# Changing a minibinder against an acylphosphatase

The target is an acylphosphatase from Geodermatophilaceae.

Target sequence: MSTRRAVALVSGHVQGVGYRWFVQQQAAAGGLAGSARNLPDGRVEVVLEGPADAVAAVLADLGGAGAPGGVRDVQVRDEPARGSTGFTTE

Starting binder sequence: SINEDDLYIDDEEFGRFMAIADRIIRENVGKSEETVFKLIIKEAHKNGIYLSKINKEWLRRHIKRELKRLRQ

The two are predicted to dock like this:
């Protein structure tokens, strides 16, 4: 089984608009662990961990038409898997 | 994240709003999008939820997508 952990930094009008709720719903639908966190600079940090195909699908949706607010940019980096469970907003 | 959550109370309120909205959509699948939109607004007001921070065009598209999904 190929497990992927990705960290996405999402820029735009993404705080105070329901964006973290949206990410949580996408992660739950994909069976992913991780988090969505408002950063002091106005970005949202999204961590996704789980099956690589599900991670890729949710990453593709982070700036998609269903997302509330206005996503300007999504920067993604990979990290070693950590065995995370559950999804939290912080 | 505790301090950031205190500054953005609207995200918790958004979650409460979406719970209301998605329930009303499910209960009114046979109604028009405009009727469902108005029902959602009415119920949100009864629960003290301010919609000024919710993009109404996004909400209308969400209703359209959910009604389409539920009618399949």

Every structure and binding effect described here is a computed prediction, and none has been measured.

## E4L+D5E+D11G+F14K

What is the predicted effect of E4L+D5E+D11G+F14K on binding? Strongly negative. In the starting binder's first helix, D11 forms a salt bridge with target R20, and F14 rests against target V17, G18 and W21. Binder loop residues E4 and D5 have no lasting contact. The variant has no reliable placement, plausibly because glycine removes the charge pair and lysine brings a charge to a nonpolar patch. The starting binder remains the working design.

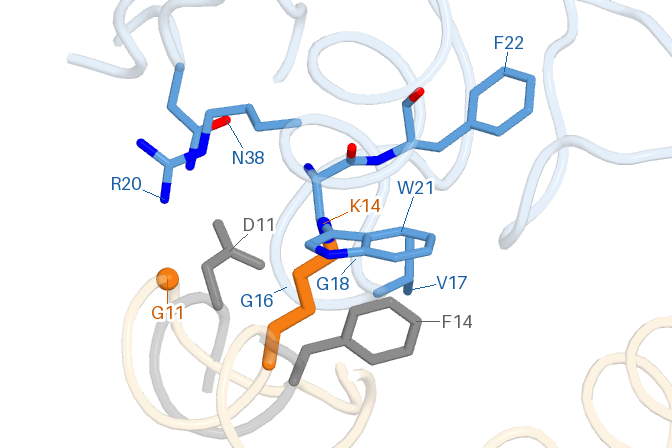
D11G+F14K overlaid on the earlier pose near target V17, G18, R20 and W21, with old side chains gray, new ones orange and target residues blue. Each close-up shows one of several predicted models, with close polar atoms joined by dashes; the discussion ignores those that don't recur across predictions.

## E4D+D5K+D10N+D11E

If the budget covers only variants that improve binding, does E4D+D5K+D10N+D11E qualify? It doesn't; predicted binding falls sharply. Of these binder residues, only D11 steadily engages the target. Glutamate keeps its negative charge but is one carbon longer, which may spoil the fit to target R20. With the variant's position uncertain and three loop changes alongside, the cause stays open.

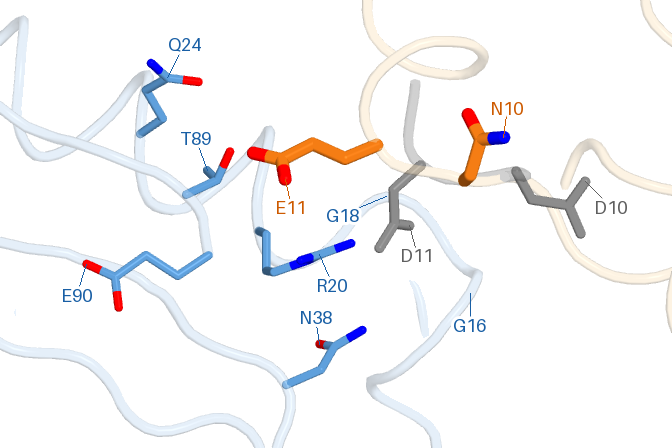
D11E and D10N overlaid on the earlier pose, near target R20, N38 and T89.

## D11M+F14I

Does D11M+F14I leave binding better or worse than in the working design? Far worse, by prediction. Methionine has no charge to offer target R20, and isoleucine lacks the flat ring that lies against target V17, G18 and W21. Either loss from the first helix could explain why no convincing complex emerges.

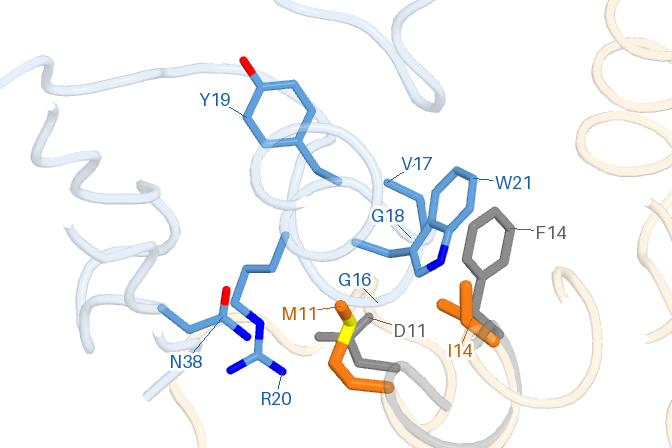
D11M+F14I overlaid on the earlier pose, beside target V17, G18, R20 and W21.

## Y8E+M18K+Y50R+W58M

Is Y8E+M18K+Y50R+W58M expected to bind less well than the working design? Yes, much less well. Beforehand, binder loop residue Y8 hydrogen-bonds to target Q15, and M18 in the first helix touches target W21. In the third helix, W58 bonds to the backbone of target G66 and leans on target P68. Binder Y50, in a loop, has no steady partner. Because so much changes at once and the variant cannot be placed with confidence, no single change can be blamed.

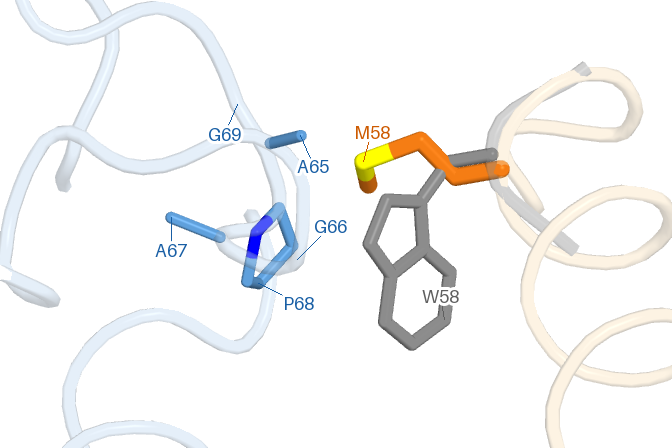
W58M overlaid on the earlier pose, beside target G66, A67 and P68.

## H45R+N55V

What does H45R+N55V do to predicted binding? It improves it greatly. Neither original residue has a steady contact, and R45 in the second helix still has none. V55 in the third helix, however, now meets target V17. The binder also shifts, so that its Y8 hydrogen-bonds to target N38 and its I54 settles against target H13 and G69.

Replacing a polar amide with a nonpolar side chain beside a target valine is the likelier source of the gain, though the changes are not tested apart. Both enter the working design.

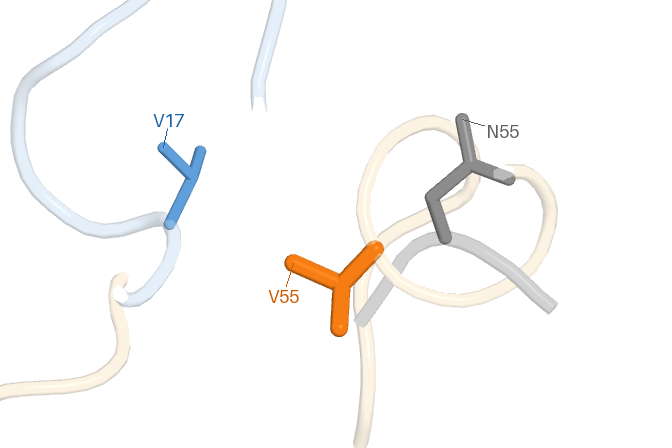
N55V beside target V17.

## D11E+V55A

With room only for improvements, does D11E+V55A earn a place? No; computed binding drops steeply. In the working design, D11 pairs with target R20 and hydrogen-bonds to target T89, while V55 touches target V17. The variant finds no dependable arrangement. A longer acid may misalign the polar contacts, and alanine may be too short to reach the target's valine.

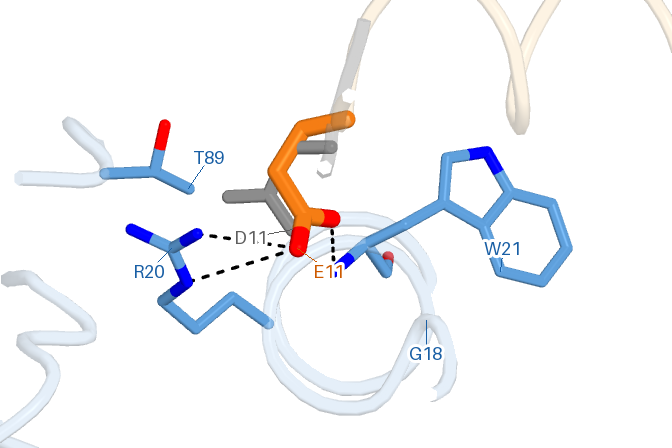
D11E with target R20, W21 and T89.

## L7K+I54E

Is binding better or worse with L7K+I54E? The prediction is much worse. Binder loop position 7 only grazes target G16, whether leucine or lysine. Position 54 changes more: isoleucine fits against target H13 and G69, whereas glutamate just brushes the histidine. Trading nonpolar packing for a charge that prefers water probably accounts for the loss.

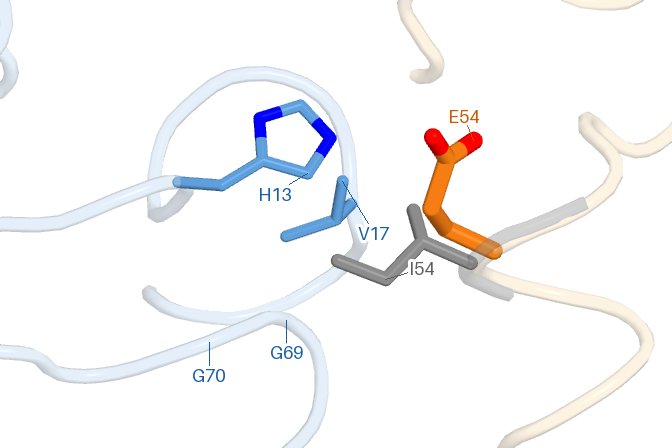
I54E with target H13, V17 and G69.

## Y8G

Does Y8G bind less well than the working design? Yes, it is predicted to. The binder's tyrosine lies along target Q15 and G16 and hydrogen-bonds to target N38, while glycine keeps only a faint touch on G16. Binder D11 gains contacts with target T89 and the backbone of target W21, evidently without making up the difference. Glycine may both remove useful surface and loosen the loop.

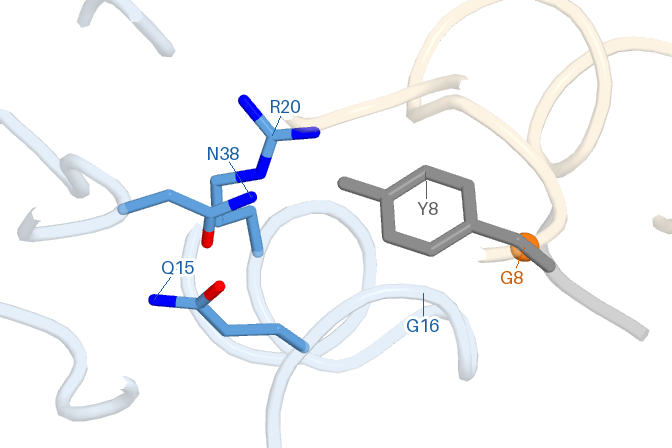
Y8G with target Q15, G16 and N38.

## L7K+D11A+I54Y+R61M

What is the modelled effect of L7K+D11A+I54Y+R61M? Heavily negative. No trustworthy complex results, so only the old contacts offer clues. Alanine cannot form the salt bridge to target R20, and tyrosine may be too bulky beside target H13 and G69. Binder L7 and third-helix R61 have only glancing contacts to lose, the first with target G16 and the second with target A65, A67 and G69.

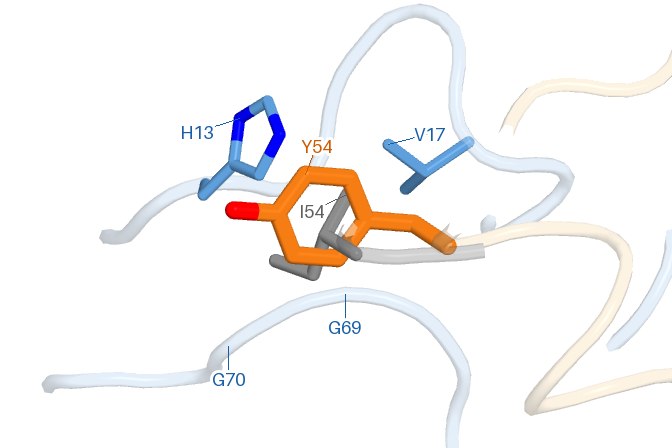
I54Y with target H13, G69 and G70.

## D5E+W58Y

If only gains are worth paying for, does D5E+W58Y qualify? It doesn't; predicted binding is about flat. Binder position 5 still has no steady contact. At 58, tyrosine gives up tryptophan's hydrogen bond to the backbone of target G66 but lies against target A67 and P68, and binder I54 reaches target V17. This suggests that the bond is dispensable when a ring supplies packing. Neither change is kept.

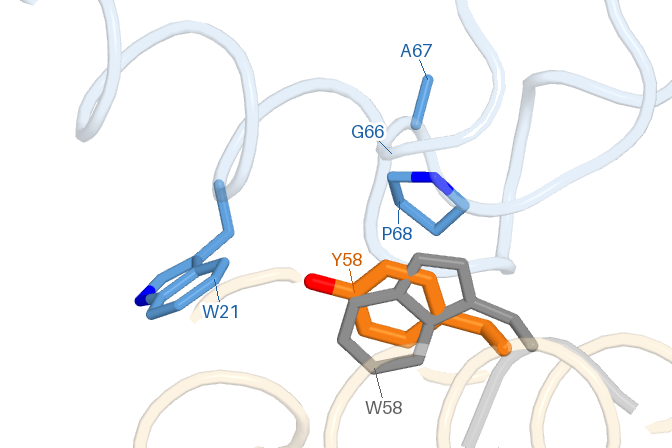
W58Y with target G66, A67 and P68.

## I9M+V55N+W58Y+R65S

Next to the working design, is I9M+V55N+W58Y+R65S a stronger or a weaker binder? Far weaker, as computed. In the working design, loop residue I9 shares a backbone hydrogen bond with target G16 and joins V55 against target V17, while R65 in the third helix skims target A65 and G66. The variant's placement is unresolved. Since W58Y is tolerated in the previous trial, suspicion falls on the others, particularly the two around target V17.

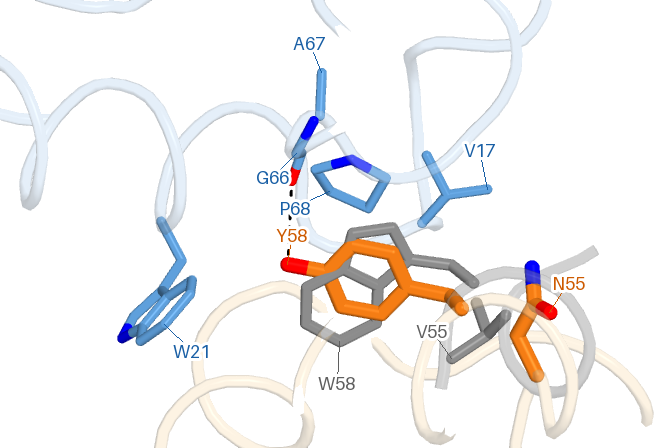
W58Y and V55N with target V17, A67 and P68.

## R26K+E33D+W58F+L67K

Does R26K+E33D+W58F+L67K bind less well than the working design? No, it is predicted to bind better. F58 loses the hydrogen bond to target G66 and sits against target A67 and P68. Elsewhere, binder F14 gains contact with target P68, I54 with target V17, and R65 with target G66.

A compact, wholly nonpolar ring may suit this alanine and proline surface. Binder positions 26, 33 and 67, one in each helix, have no steady target contact but could contribute indirectly. All four changes are carried forward.

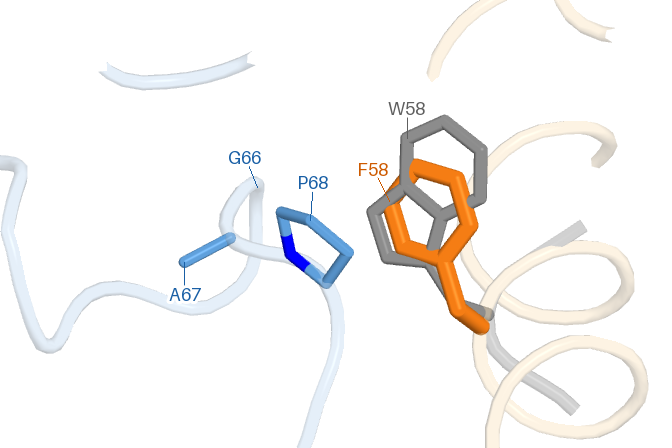
W58F with target G66, A67 and P68.

## I9H+D11W

What effect should we expect from I9H+D11W? A large negative one. Binder D11 by now pairs with target R20 and hydrogen-bonds to target T89 and the backbone of target W21, a role that bulky, uncharged tryptophan seems unlikely to fill. Histidine also puts a more polar group where I9 meets target V17. The variant has no well-defined position, and either change could be responsible.

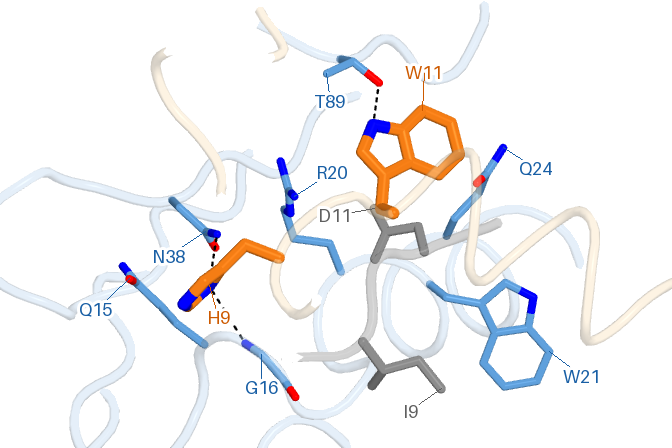
I9H+D11W with target G16, R20, W21 and T89.

## Y8E

On a budget reserved for improvements, does Y8E make the cut? It does; predicted binding goes up. Glutamate keeps the loop's contact with target G16 but loses the hydrogen bonds that tyrosine makes to target R20 and N38, so the contacts do not explain the gain. Longer-range attraction to that arginine is one possibility. Y8E joins the working design, a reminder that a change from a losing combination can help when tried alone in a later design.

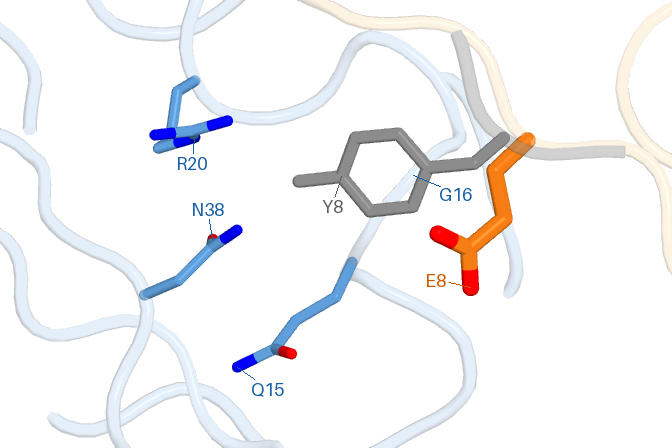
Y8E with target G16, R20 and N38.

## E8N+I54T+F58I+R65S

Is the binder better or worse off with E8N+I54T+F58I+R65S? Much worse off in predicted binding. All four original residues touch the target: E8 at its G16, I54 at its H13 and G69, F58 at its A67 and P68, and R65 at its G66. Smaller side chains probably thin out the third helix's packing, and the loop loses a charge, but there is no credible complex in which to check.

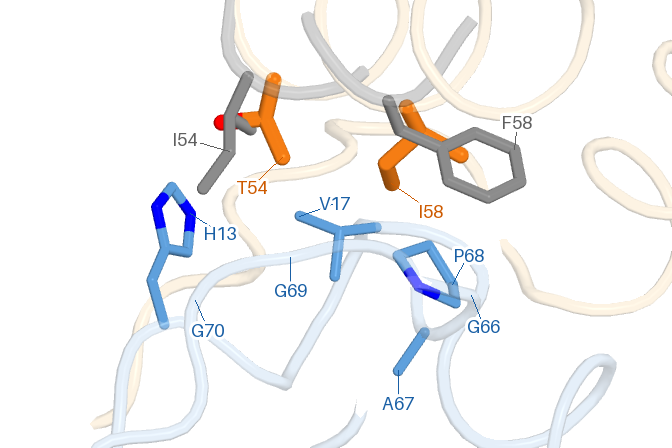
F58I and I54T overlaid on the earlier pose, near target H13, A67, P68 and G69.

## I9L+D11H+G15W+V55F

Is modelled binding weaker with I9L+D11H+G15W+V55F? Yes, far weaker. Histidine removes the acid facing target R20. Binder G15, in the first helix, just reaches target W21, so a tryptophan there may collide with it. The other two changes reshape the side chains around target V17. Crowding and the lost charge are both plausible causes, although how the variant would sit is unclear.

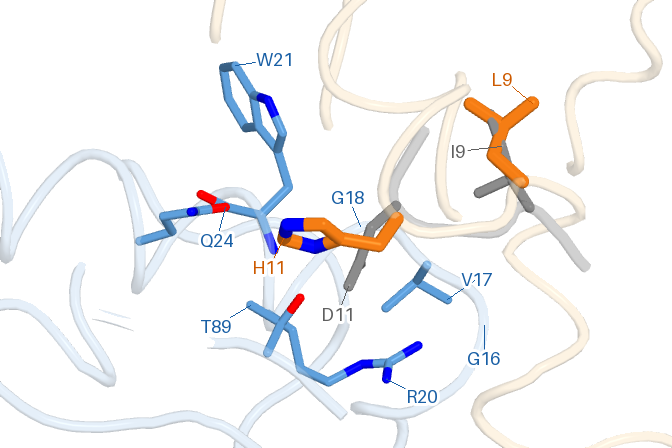
D11H and I9L overlaid on the earlier pose, near target G16, V17, R20 and W21.

## F14L

What is the computed effect of F14L? Severely negative. Phenylalanine spans target V17, G18, W21 and P68, while leucine reaches only the first two. The binder shifts: its E8 and I9 lose their hold on target G16 and V17, backbone hydrogen bond included, and its D11 picks up target G16 and N38. Being nonpolar is apparently not enough here, and the ring's breadth seems to keep the neighbouring contacts aligned.

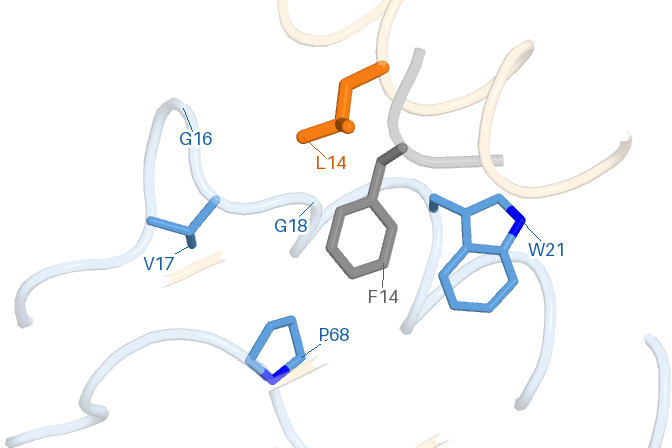
F14L with target V17, G18, W21 and P68.

## I9L

If only stronger binders go forward, does I9L? It doesn't; expected binding falls a long way. Leucine preserves the backbone hydrogen bond with target G16 but loses the packing against target V17, and binder D11 loses its bond to the backbone of target W21. Leucine and isoleucine are isomers, so the likely issue is shape: isoleucine branches closer to the backbone.

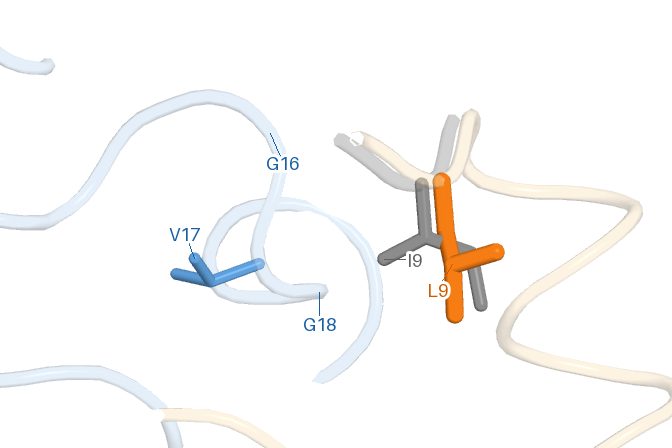
I9L with target G16, V17 and G18.

## M18F

Does M18F leave binding better or worse? It is predicted to be far worse. Both side chains lie against target W21, so the contacts offer no explanation. Flexible methionine may adapt to the tryptophan in a way that a rigid ring cannot. The working design keeps M18.

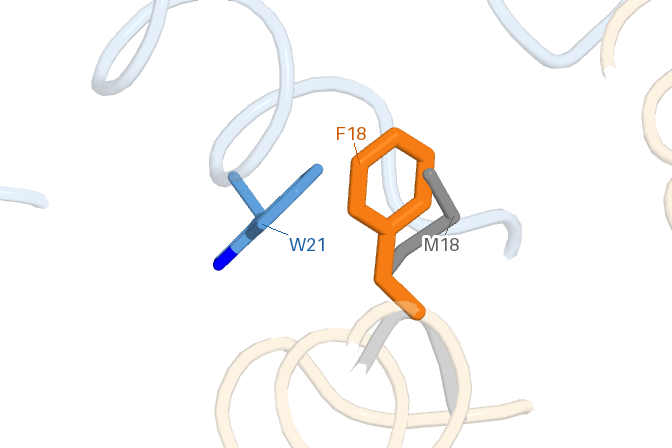
M18F beside target W21.

## What this target wants from a binder

The best design overall carries Y8E+R26K+E33D+H45R+N55V+W58F+L67K. It is predicted to bind far better than the starting binder, and its interface is modelled with confidence.

Final binder sequence: SINEDDLEIDDEEFGRFMAIADRIIKENVGKSDETVFKLIIKEARKNGIYLSKIVKEFLRRHIKREKKRLRQ

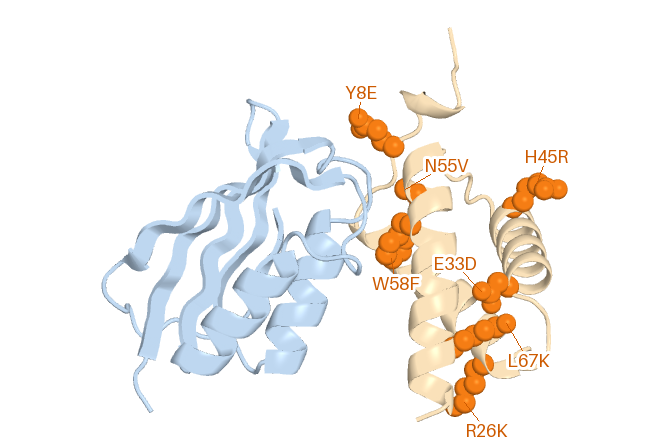
The final complex, with the target pale blue, the binder pale orange and side chains that differ from the start shown as orange spheres.

The predictions favor closely fitted nonpolar side chains around target V17, W21 and P68. The clearest evidence is for isoleucine at binder position 9, phenylalanine at 14 and methionine at 18, where even a single nonpolar replacement is very costly. Combined changes also point to three residues in the third helix: isoleucine at 54 against target H13 and G69, valine at 55 against target V17, and an aromatic ring at 58, preferably phenylalanine, against target A67 and P68.

Among the polar positions, the predictions favor aspartate at binder position 11, paired with target R20 and bonded to the backbone of target W21. Every variant that replaces it fares far worse, though none changes it alone. At binder position 8, glutamate is preferred to tyrosine, and tyrosine to glycine. Binder R61 ends up hydrogen-bonded to the backbone of target A65 and A67, and R65 rests on target G66, but neither arginine is tested by itself.

The changes to avoid, by these predictions, are those that remove or lengthen the acid at 11, put charges into the nonpolar contacts, strip the rings from 14 or 58, or treat one hydrophobic side chain as interchangeable with another at 9, 14 or 18.